Scientist: The target is an Amphi-Trp domain-containing protein from Saccharothrix.

Target sequence: MTELVEQAAPTRSTLPWSAEQFAGLMRELAVVEAPRLFALVEEYGEAEDARVAGYGLAYEDRADVNSVEGDFQLHSQSAESARMLFEISSRSTGVQRVHVVWVDER

Starting minibinder sequence: MNLAEKKALLGPVDAERLEDEYFMEAQSHFDEGEAAFKAGDKALAEELMAKFAKIAEEEIVVPGFTVEIKN

Modelled complex:
């Protein structure tokens, strides 16, 4: 009498990570998937003064911006769209232009 | 016709004036909507923000967006 030994060996779907390996993996995942950090900077006059109006995160298909006063949040399709909206909403306050300034890149 | 198409039918001075009028109207709606929200008039705030969004989306042609006012 022979038992059928066709039970599959246990299959590991994942391998355990060391604490150091897992910390490294988490940093790499965060860096690879990170959105781009930018500021929306108001220009007064012609390069006479500047003010940061908001900070945002740009993803491939959207951008999310917080005003620096904390009085509103904007969800738009890109940093450029957010720039346009800040420019529209600030026109009557003496702001000449609004610029996208990428904080975390050259 | 959106703003860019309207401007193309005008001389440069008139085109700039038209653009300024649309921008100022949109900004006024935004400011008034913020003020209404802070005063607790949520219905008025929503109406004014919708007017801002209409100009931004339809005339200036900014793609879809959402503004969340905070207090």
């Amino acid at each position: 009498m022979t038992e059928l030994v066709e039970q599959a060996a246990p299959t590991r779907s994942t391998l355990p990570w060391s604490a150091e390996q897992f910390a490294g993996l988490m940093r790499e995942l965060a860096v690879v998937e990170a959105p781009r950090l930018f500021a929306l900077v108001e220009e007064y006059g012609e390069a006479e003064d500047a003010r940061v109006a908001g900070y945002g995160l740009a993803y491939e298909d959207r951008a999310d911006v917080n005003s620096v006063e904390g009085d509103f949040q904007l969800h738009s399709q890109s940093a450029e769209s957010a720039r346009m909206l800040f420019e529209i909403s600030s026109r009557s306050t003496g702001v000449q232009r609004v610029h996208v300034v990428w904080v975390d890149e050259r | 016709m959106n703003l860019a198409e309207k401007k193309a039918l005008l001389g440069p001075v008139d085109a700039e004036r038209l653009e300024d009028e649309y921008f100022m109207e949109a900004q006024s709606h935004f400011d008034e909507g913020e003020a209404a929200f802070k005063a607790g008039d949520k219905a008025l705030a929503e109406e004014l923000m919708a007017k801002f969004a209409k100009i931004a989306e339809e005339e200036i042609v900014v793609p879809g967006f959402t503004v969340e006012i905070k207090n």

Colleague: The structures and binding effects are all computed rather than measured, so they may be mistaken.

Scientist: What does Phe30Tyr/Pro63Gln/Phe65Val do to the starting binder?

Colleague: It is predicted to be strongly deleterious. Originally, binder Phe30 rests on target Phe72 and Ser89, Pro63 on target Gln77, and Phe65 on target Leu74, Ser76 and Leu85. The variant has no reliable placement. Shrinking the loop residue at 65 may uncover a hydrophobic patch, but any of the replacements could contribute.

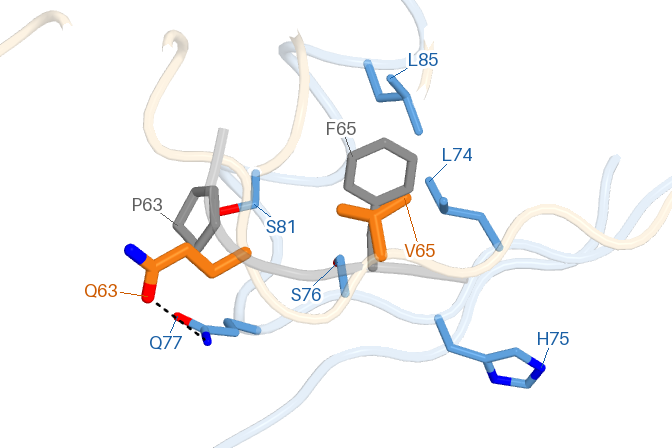
Binder Phe65Val and Pro63Gln, with old side chains gray and new ones orange, near target Leu74, Ser76, Gln77 and Leu85 in blue. The close-ups each come from a single predicted structure, whose polar contacts are dashed; the text goes by what most predictions agree on, which may be fewer bonds.

Scientist: How about Phe23Asn/Glu34Asp/Glu68Trp?

Colleague: This too is predicted to be strongly deleterious. In the binder's second helix, Phe23 lies against target Ile88 and Arg91, and Glu34 sits near the like-charged target Asp71. Binder Glu68 pairs its backbone with target Gln73. The new contacts are uncertain, but asparagine offers less nonpolar surface than phenylalanine, and aspartate keeps the negative charge.

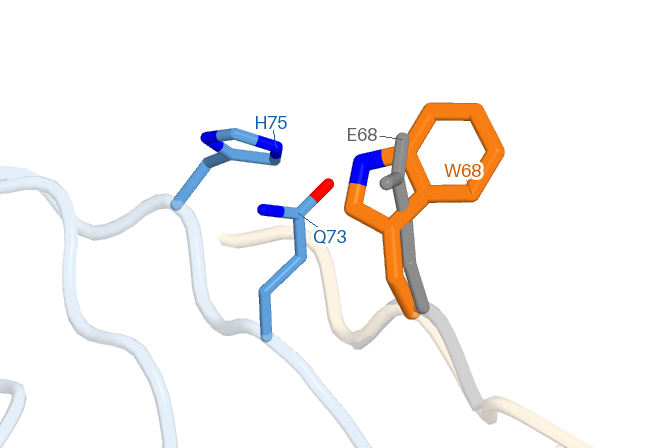
Binder Glu68Trp beside target Gln73 and His75.

Scientist: And Phe23Gln/Val67Trp/Glu68His?

Colleague: A strongly deleterious effect is predicted, with no trustworthy bound structure. Binder position 23 again loses its ring. In the binder's strand, Val67 originally meets target Phe72 and Glu68 meets target His75. Tryptophan might fit that strand poorly, though its effect is not isolated.

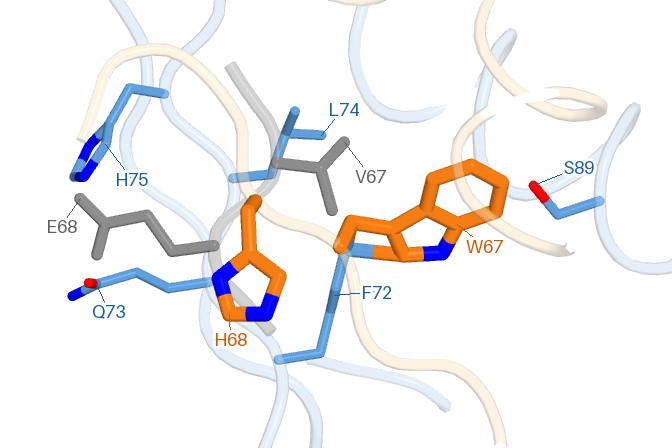
Binder Val67Trp and Glu68His with target Phe72, Gln73, Leu74 and His75.

Scientist: What happens with Asp31Gln alone?

Colleague: It is predicted to be neutral, so the start remains the running best. Binder Asp31, in the second helix, only grazes target Ser89 and Ser92, while glutamine grazes target Ser89 and Thr93. With so little contact, removing the charge seems to matter little.

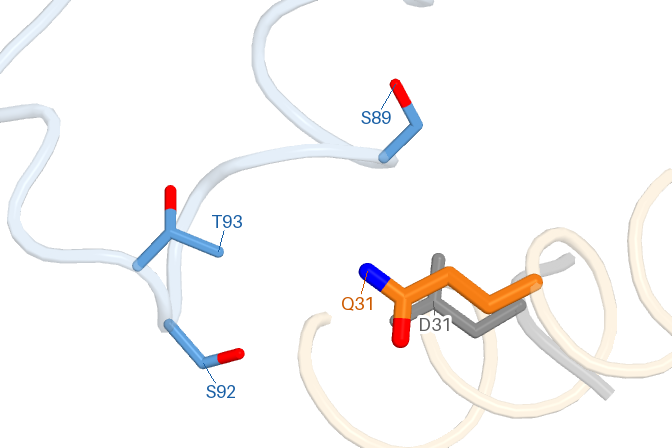
Binder Asp31Gln near target Ser89, Ser92 and Thr93.

Scientist: What about Val67Lys/Glu68Asp in the strand?

Colleague: The pair is predicted to be strongly deleterious. Binder Val67 and Glu68 normally lie along target Phe72, Gln73 and His75, whereas the variant cannot be placed with confidence. Lysine puts a charge at a hydrophobic contact, and aspartate is a poor strand former, so either could disturb the pairing.

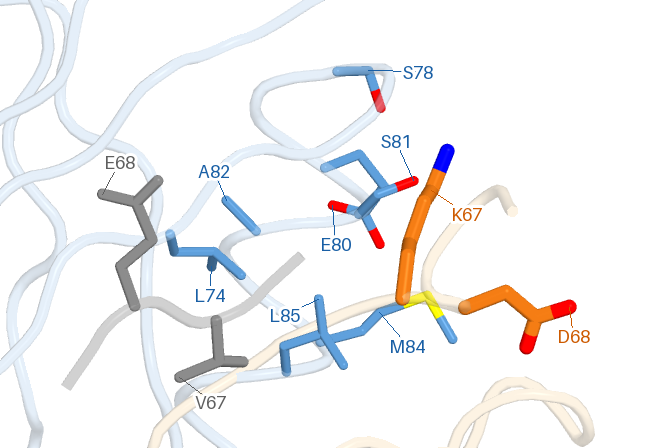
Binder Val67Lys and Glu68Asp, laid onto the earlier design's pose, with target Leu74, Ser81, Met84 and Leu85.

Scientist: How does Phe23Leu/Thr66Arg fare?

Colleague: It is predicted to be deleterious. Binder Thr66 touches target His75 and hydrogen-bonds with it, backbone to backbone. Arginine loses threonine's strand-favoring branched shape, while leucine may cover target Ile88 and Arg91 less well than binder Phe23 does. Both are inferences, since the variant's position is unresolved.

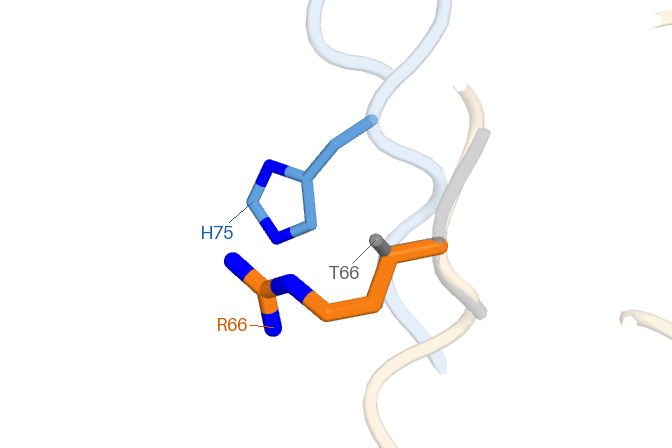
Binder Thr66Arg next to target His75.

Scientist: And Ala26Thr/Val67Lys?

Colleague: That combination is also predicted to be deleterious. Binder Ala26, in the second helix, only brushes target Ile88, and Val67 supplies nonpolar contact with target Phe72. No dependable complex emerges. Threonine suits helices less than alanine does, so lysine cannot take all the blame.

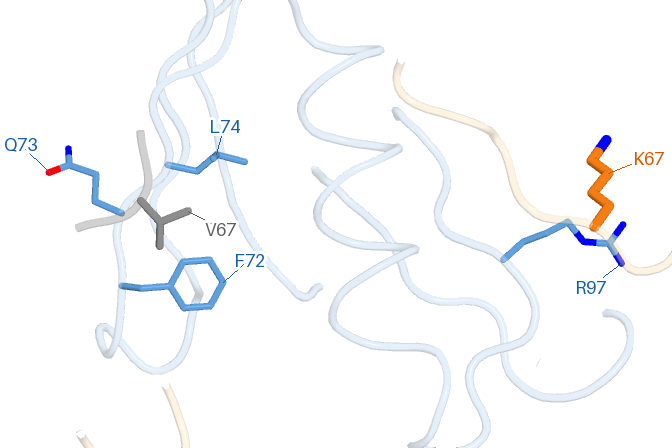
Binder Val67Lys, overlaid on the earlier design's pose, with target Phe72, Gln73, Leu74 and Arg97.

Scientist: What does Val62Ile do?

Colleague: The prediction is neutral. Either side chain in this binder loop sits against target Ser81, Met84 and Leu85, suggesting that the patch accepts an extra carbon without rewarding it. Elsewhere, binder Gln27 trades contact with target Ser90 for Arg91. The replacement is not kept.

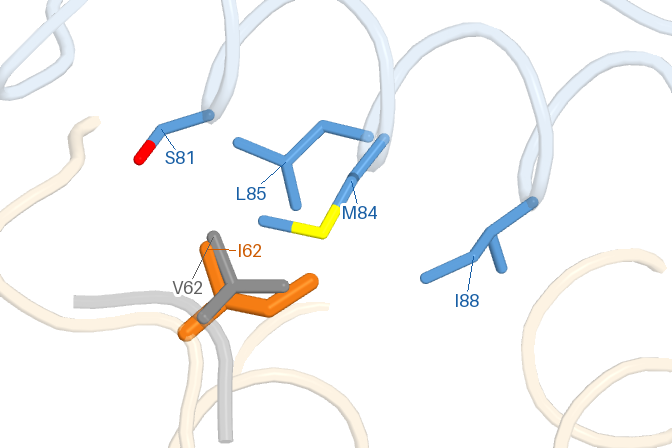
Binder Val62Ile among target Ser81, Met84, Leu85 and Ile88.

Scientist: How about Phe23Asp/Glu34Lys/Val67His?

Colleague: Together they are predicted to be strongly deleterious. Lysine could in principle attract target Asp71, which binder Glu34 should repel. But the other replacements put polar groups where the binder meets target Ile88 and Phe72, which may outweigh any gain. Without a credible bound arrangement, the new contacts are unknown.

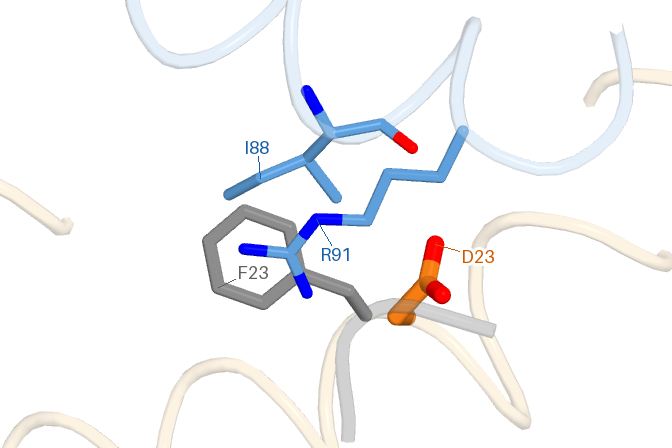
Binder Phe23Asp beside target Ile88 and Arg91.

Scientist: What comes of Phe65Trp/Lys70Ile?

Colleague: A deleterious effect is predicted, and the binding geometry is uncertain. Tryptophan may be too bulky for the place binder Phe65 occupies against target Leu74, Ser76 and Leu85. Binder Lys70, in a loop, touches target Asp71 and Phe72 and bonds to the former's backbone. Isoleucine could keep that bond, but loses the complementary charge.

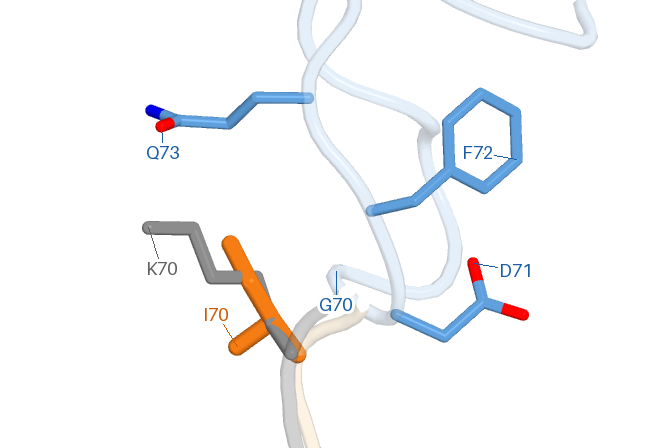
Binder Lys70Ile with target Gly70, Asp71, Phe72 and Gln73.

Scientist: And Phe30Ile/Val67Ala/Glu68Leu?

Colleague: This trial is predicted to be strongly deleterious. Binder Phe30 and Val67 both lean on target Phe72, so shrinking them together plausibly leaves that ring poorly covered. Leucine also changes the side chain beside target His75. The variant finds no convincing position, and the effects cannot be separated.

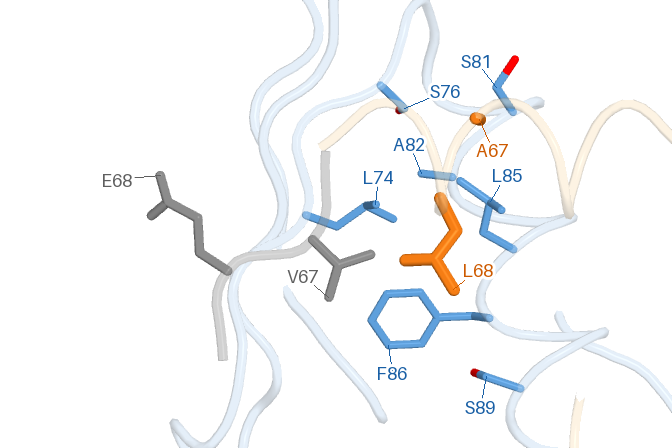
Binder Val67Ala and Glu68Leu, superimposed on the earlier design's pose, with target Leu74, Ser76, Leu85 and Phe86.

Scientist: What about Ile60Val/Phe65Asp/Ile69Thr?

Colleague: It is predicted to be strongly deleterious, leaving the start as the running best. Binder Ile60, in the third helix, contacts target Ile88, Phe65 covers target Leu74 and Leu85, and Ile69 skims target Asp71 and Phe72. The new contacts are unreliable, but every replacement removes nonpolar surface, and burying aspartate against leucines would probably be costly.

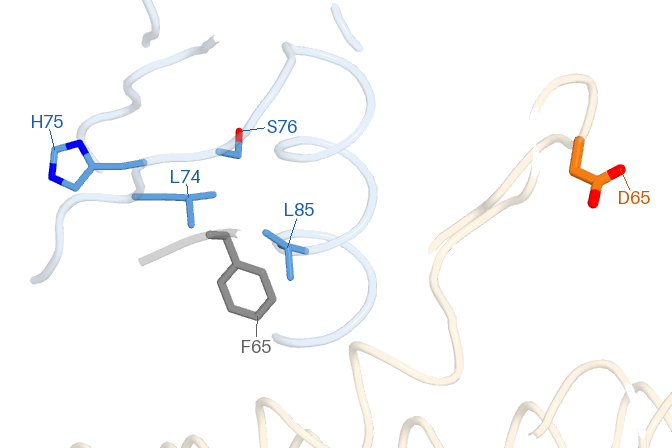
Binder Phe65Asp, laid onto the earlier design's pose, with target Leu74, His75, Ser76 and Leu85.

Scientist: How does Ile69Leu compare?

Colleague: It is predicted to be strongly beneficial and becomes the running best. Both side chains at this binder strand position make only glancing contact with target Asp71 and Phe72, so the contacts do not explain the gain. Leucine's different branching might help the strand settle against the rest of the binder, but that is conjecture.

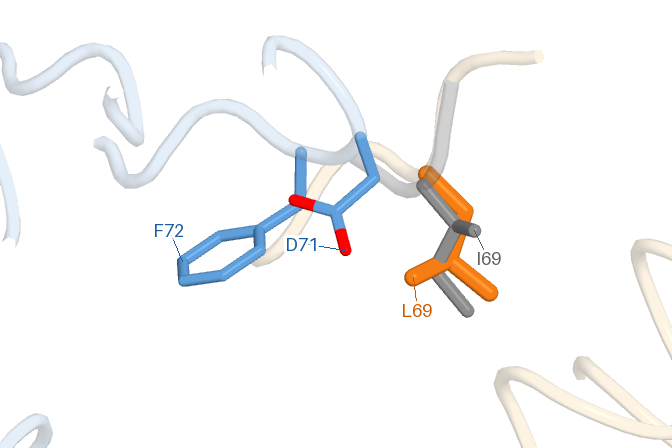
Binder Ile69Leu near target Asp71 and Phe72.

Scientist: With binder Leu69 in place, what does Phe23Tyr/Ile60Phe do?

Colleague: The pair is predicted to be beneficial, and both are carried forward. Binder Tyr23 retains contact with target Ile88 and Arg91, and Phe60 still meets target Ile88. Binder Phe52 gains contact with target Ser89, while Pro63 loses target Gln77. Larger aromatic side chains may enclose target Ile88 better, though neither replacement can be credited alone.

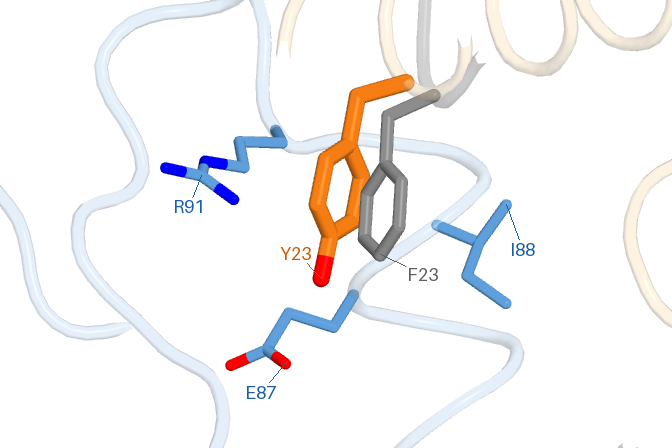
Binder Phe23Tyr with target Glu87, Ile88 and Arg91.

Scientist: And adding Ala56Leu?

Colleague: That is predicted to be deleterious, so alanine stays. In the third helix, binder Ala56 hardly reaches target Leu85 and Ile88, while leucine presses against both. However, binder Phe52 loses target Ile88 and binder Val62 loses target Leu85. Leucine appears to displace its neighbors, a cost that new contacts from binder Gln27 and Pro63 seem not to repay.

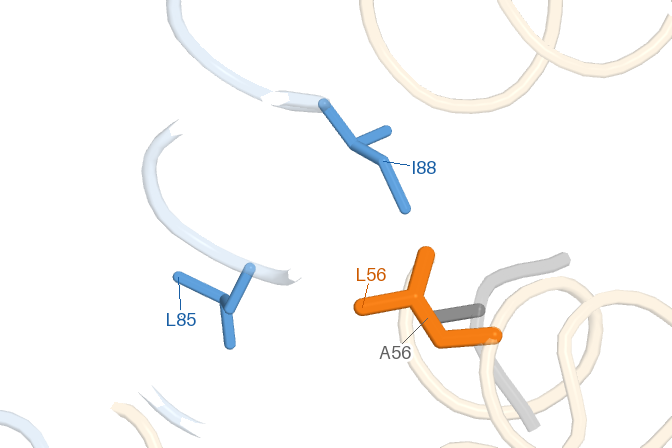
Binder Ala56Leu beside target Leu85 and Ile88.

Scientist: What happens with Gln27Ser/Asp31Gln/Glu34Lys, along the second helix?

Colleague: The set is predicted to be beneficial and joins the running best. Binder Ser27 keeps glutamine's hydrogen bonds to target Ser92, and adds contact with target Arg91 and a backbone bond with target Ile88. Binder Gln31 bonds to the backbone of target Ser89, which aspartate only grazed, and touches target Thr93. Binder Lys34 swaps a like-charge pairing for a salt bridge with target Asp71 and also meets target Phe72.

Elsewhere, binder Met24 gains target Arg91 and Ser92, while Glu68 loses a hydrogen bond to target His75. A smaller residue at 27 and a complementary charge at 34 may let the helix sit closer. Asp31Gln was neutral in the starting binder, so its new contacts seem to depend on context.

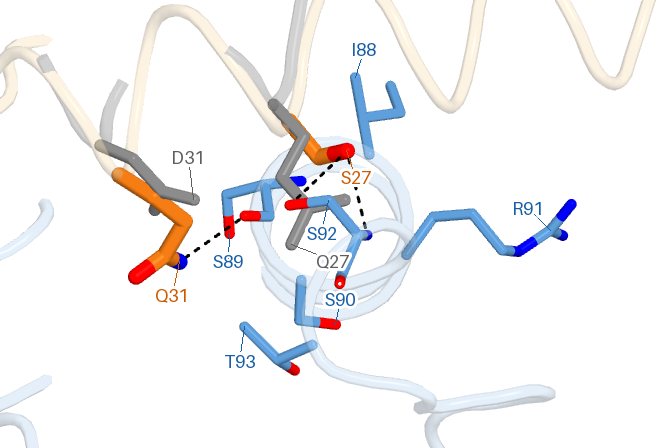
Binder Gln27Ser and Asp31Gln along target Ile88 through Thr93.

Scientist: What about Ser27Met/Ser28Leu/Phe52Tyr?

Colleague: It is predicted to be neutral and is not kept. Binder Met27 touches target Ser89, Ser92 and Thr93 but lacks serine's hydrogen bonds, and Leu28 loses a faint contact with target Ser92. Binder Tyr52 keeps its packing and adds a hydrogen bond to the backbone of target Leu85. Among other shifts, binder Met24 and Glu68 gain hydrogen bonds, while Asp20 loses its salt bridge with target Arg91. The gains and losses may cancel.

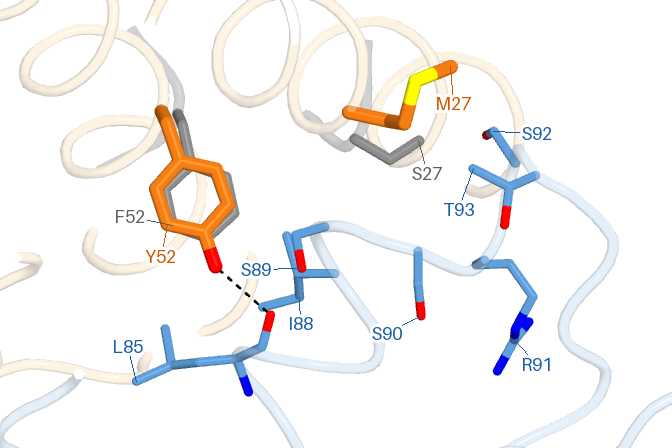
Binder Ser27Met and Phe52Tyr with target Leu85, Ile88, Ser89, Ser92 and Thr93.

Scientist: Which design is best overall?

Colleague: The one carrying Phe23Tyr/Gln27Ser/Asp31Gln/Glu34Lys/Ile60Phe/Ile69Leu. Relative to the start, this combination is predicted to be strongly beneficial, with a confidently modelled interface.

Its sequence: MNLAEKKALLGPVDAERLEDEYYMEASSHFQEGKAAFKAGDKALAEELMAKFAKIAEEEFVVPGFTVELKN

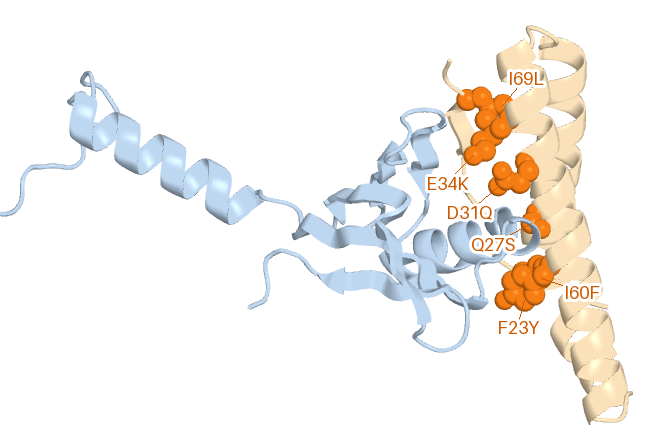
The whole final complex, with the target pale blue, the binder pale orange and side chains that differ from the start as orange spheres.

Scientist: So what does this target want from a binder?

Colleague: The predictions favor hydrophobic cover for its helix and strand. Binder Tyr23, Phe52 and Phe60 surround target Ile88, Val62 and Phe65 meet target Leu85, and Phe30 and Val67 flank target Phe72. Binder Thr66, Glu68 and Lys70 pair their backbones with target His75, Gln73 and Asp71. Leucine at binder position 69 gives the clearest single gain, despite little direct contact.

Around that core, they favor complementary polar groups: binder Asp20 opposite target Arg91, Lys34 opposite target Asp71, and Ser27 and Gln31 hydrogen-bonding to the target helix. The gain from those last three belongs to the set.

They disfavor leucine's bulk at binder position 56, and variants with small or nonaromatic polar residues at 23 and 65. Every variant replacing binder Val67 or Glu68 also fares worse. Apart from position 56, these warnings come from combined replacements, so each position's share remains uncertain.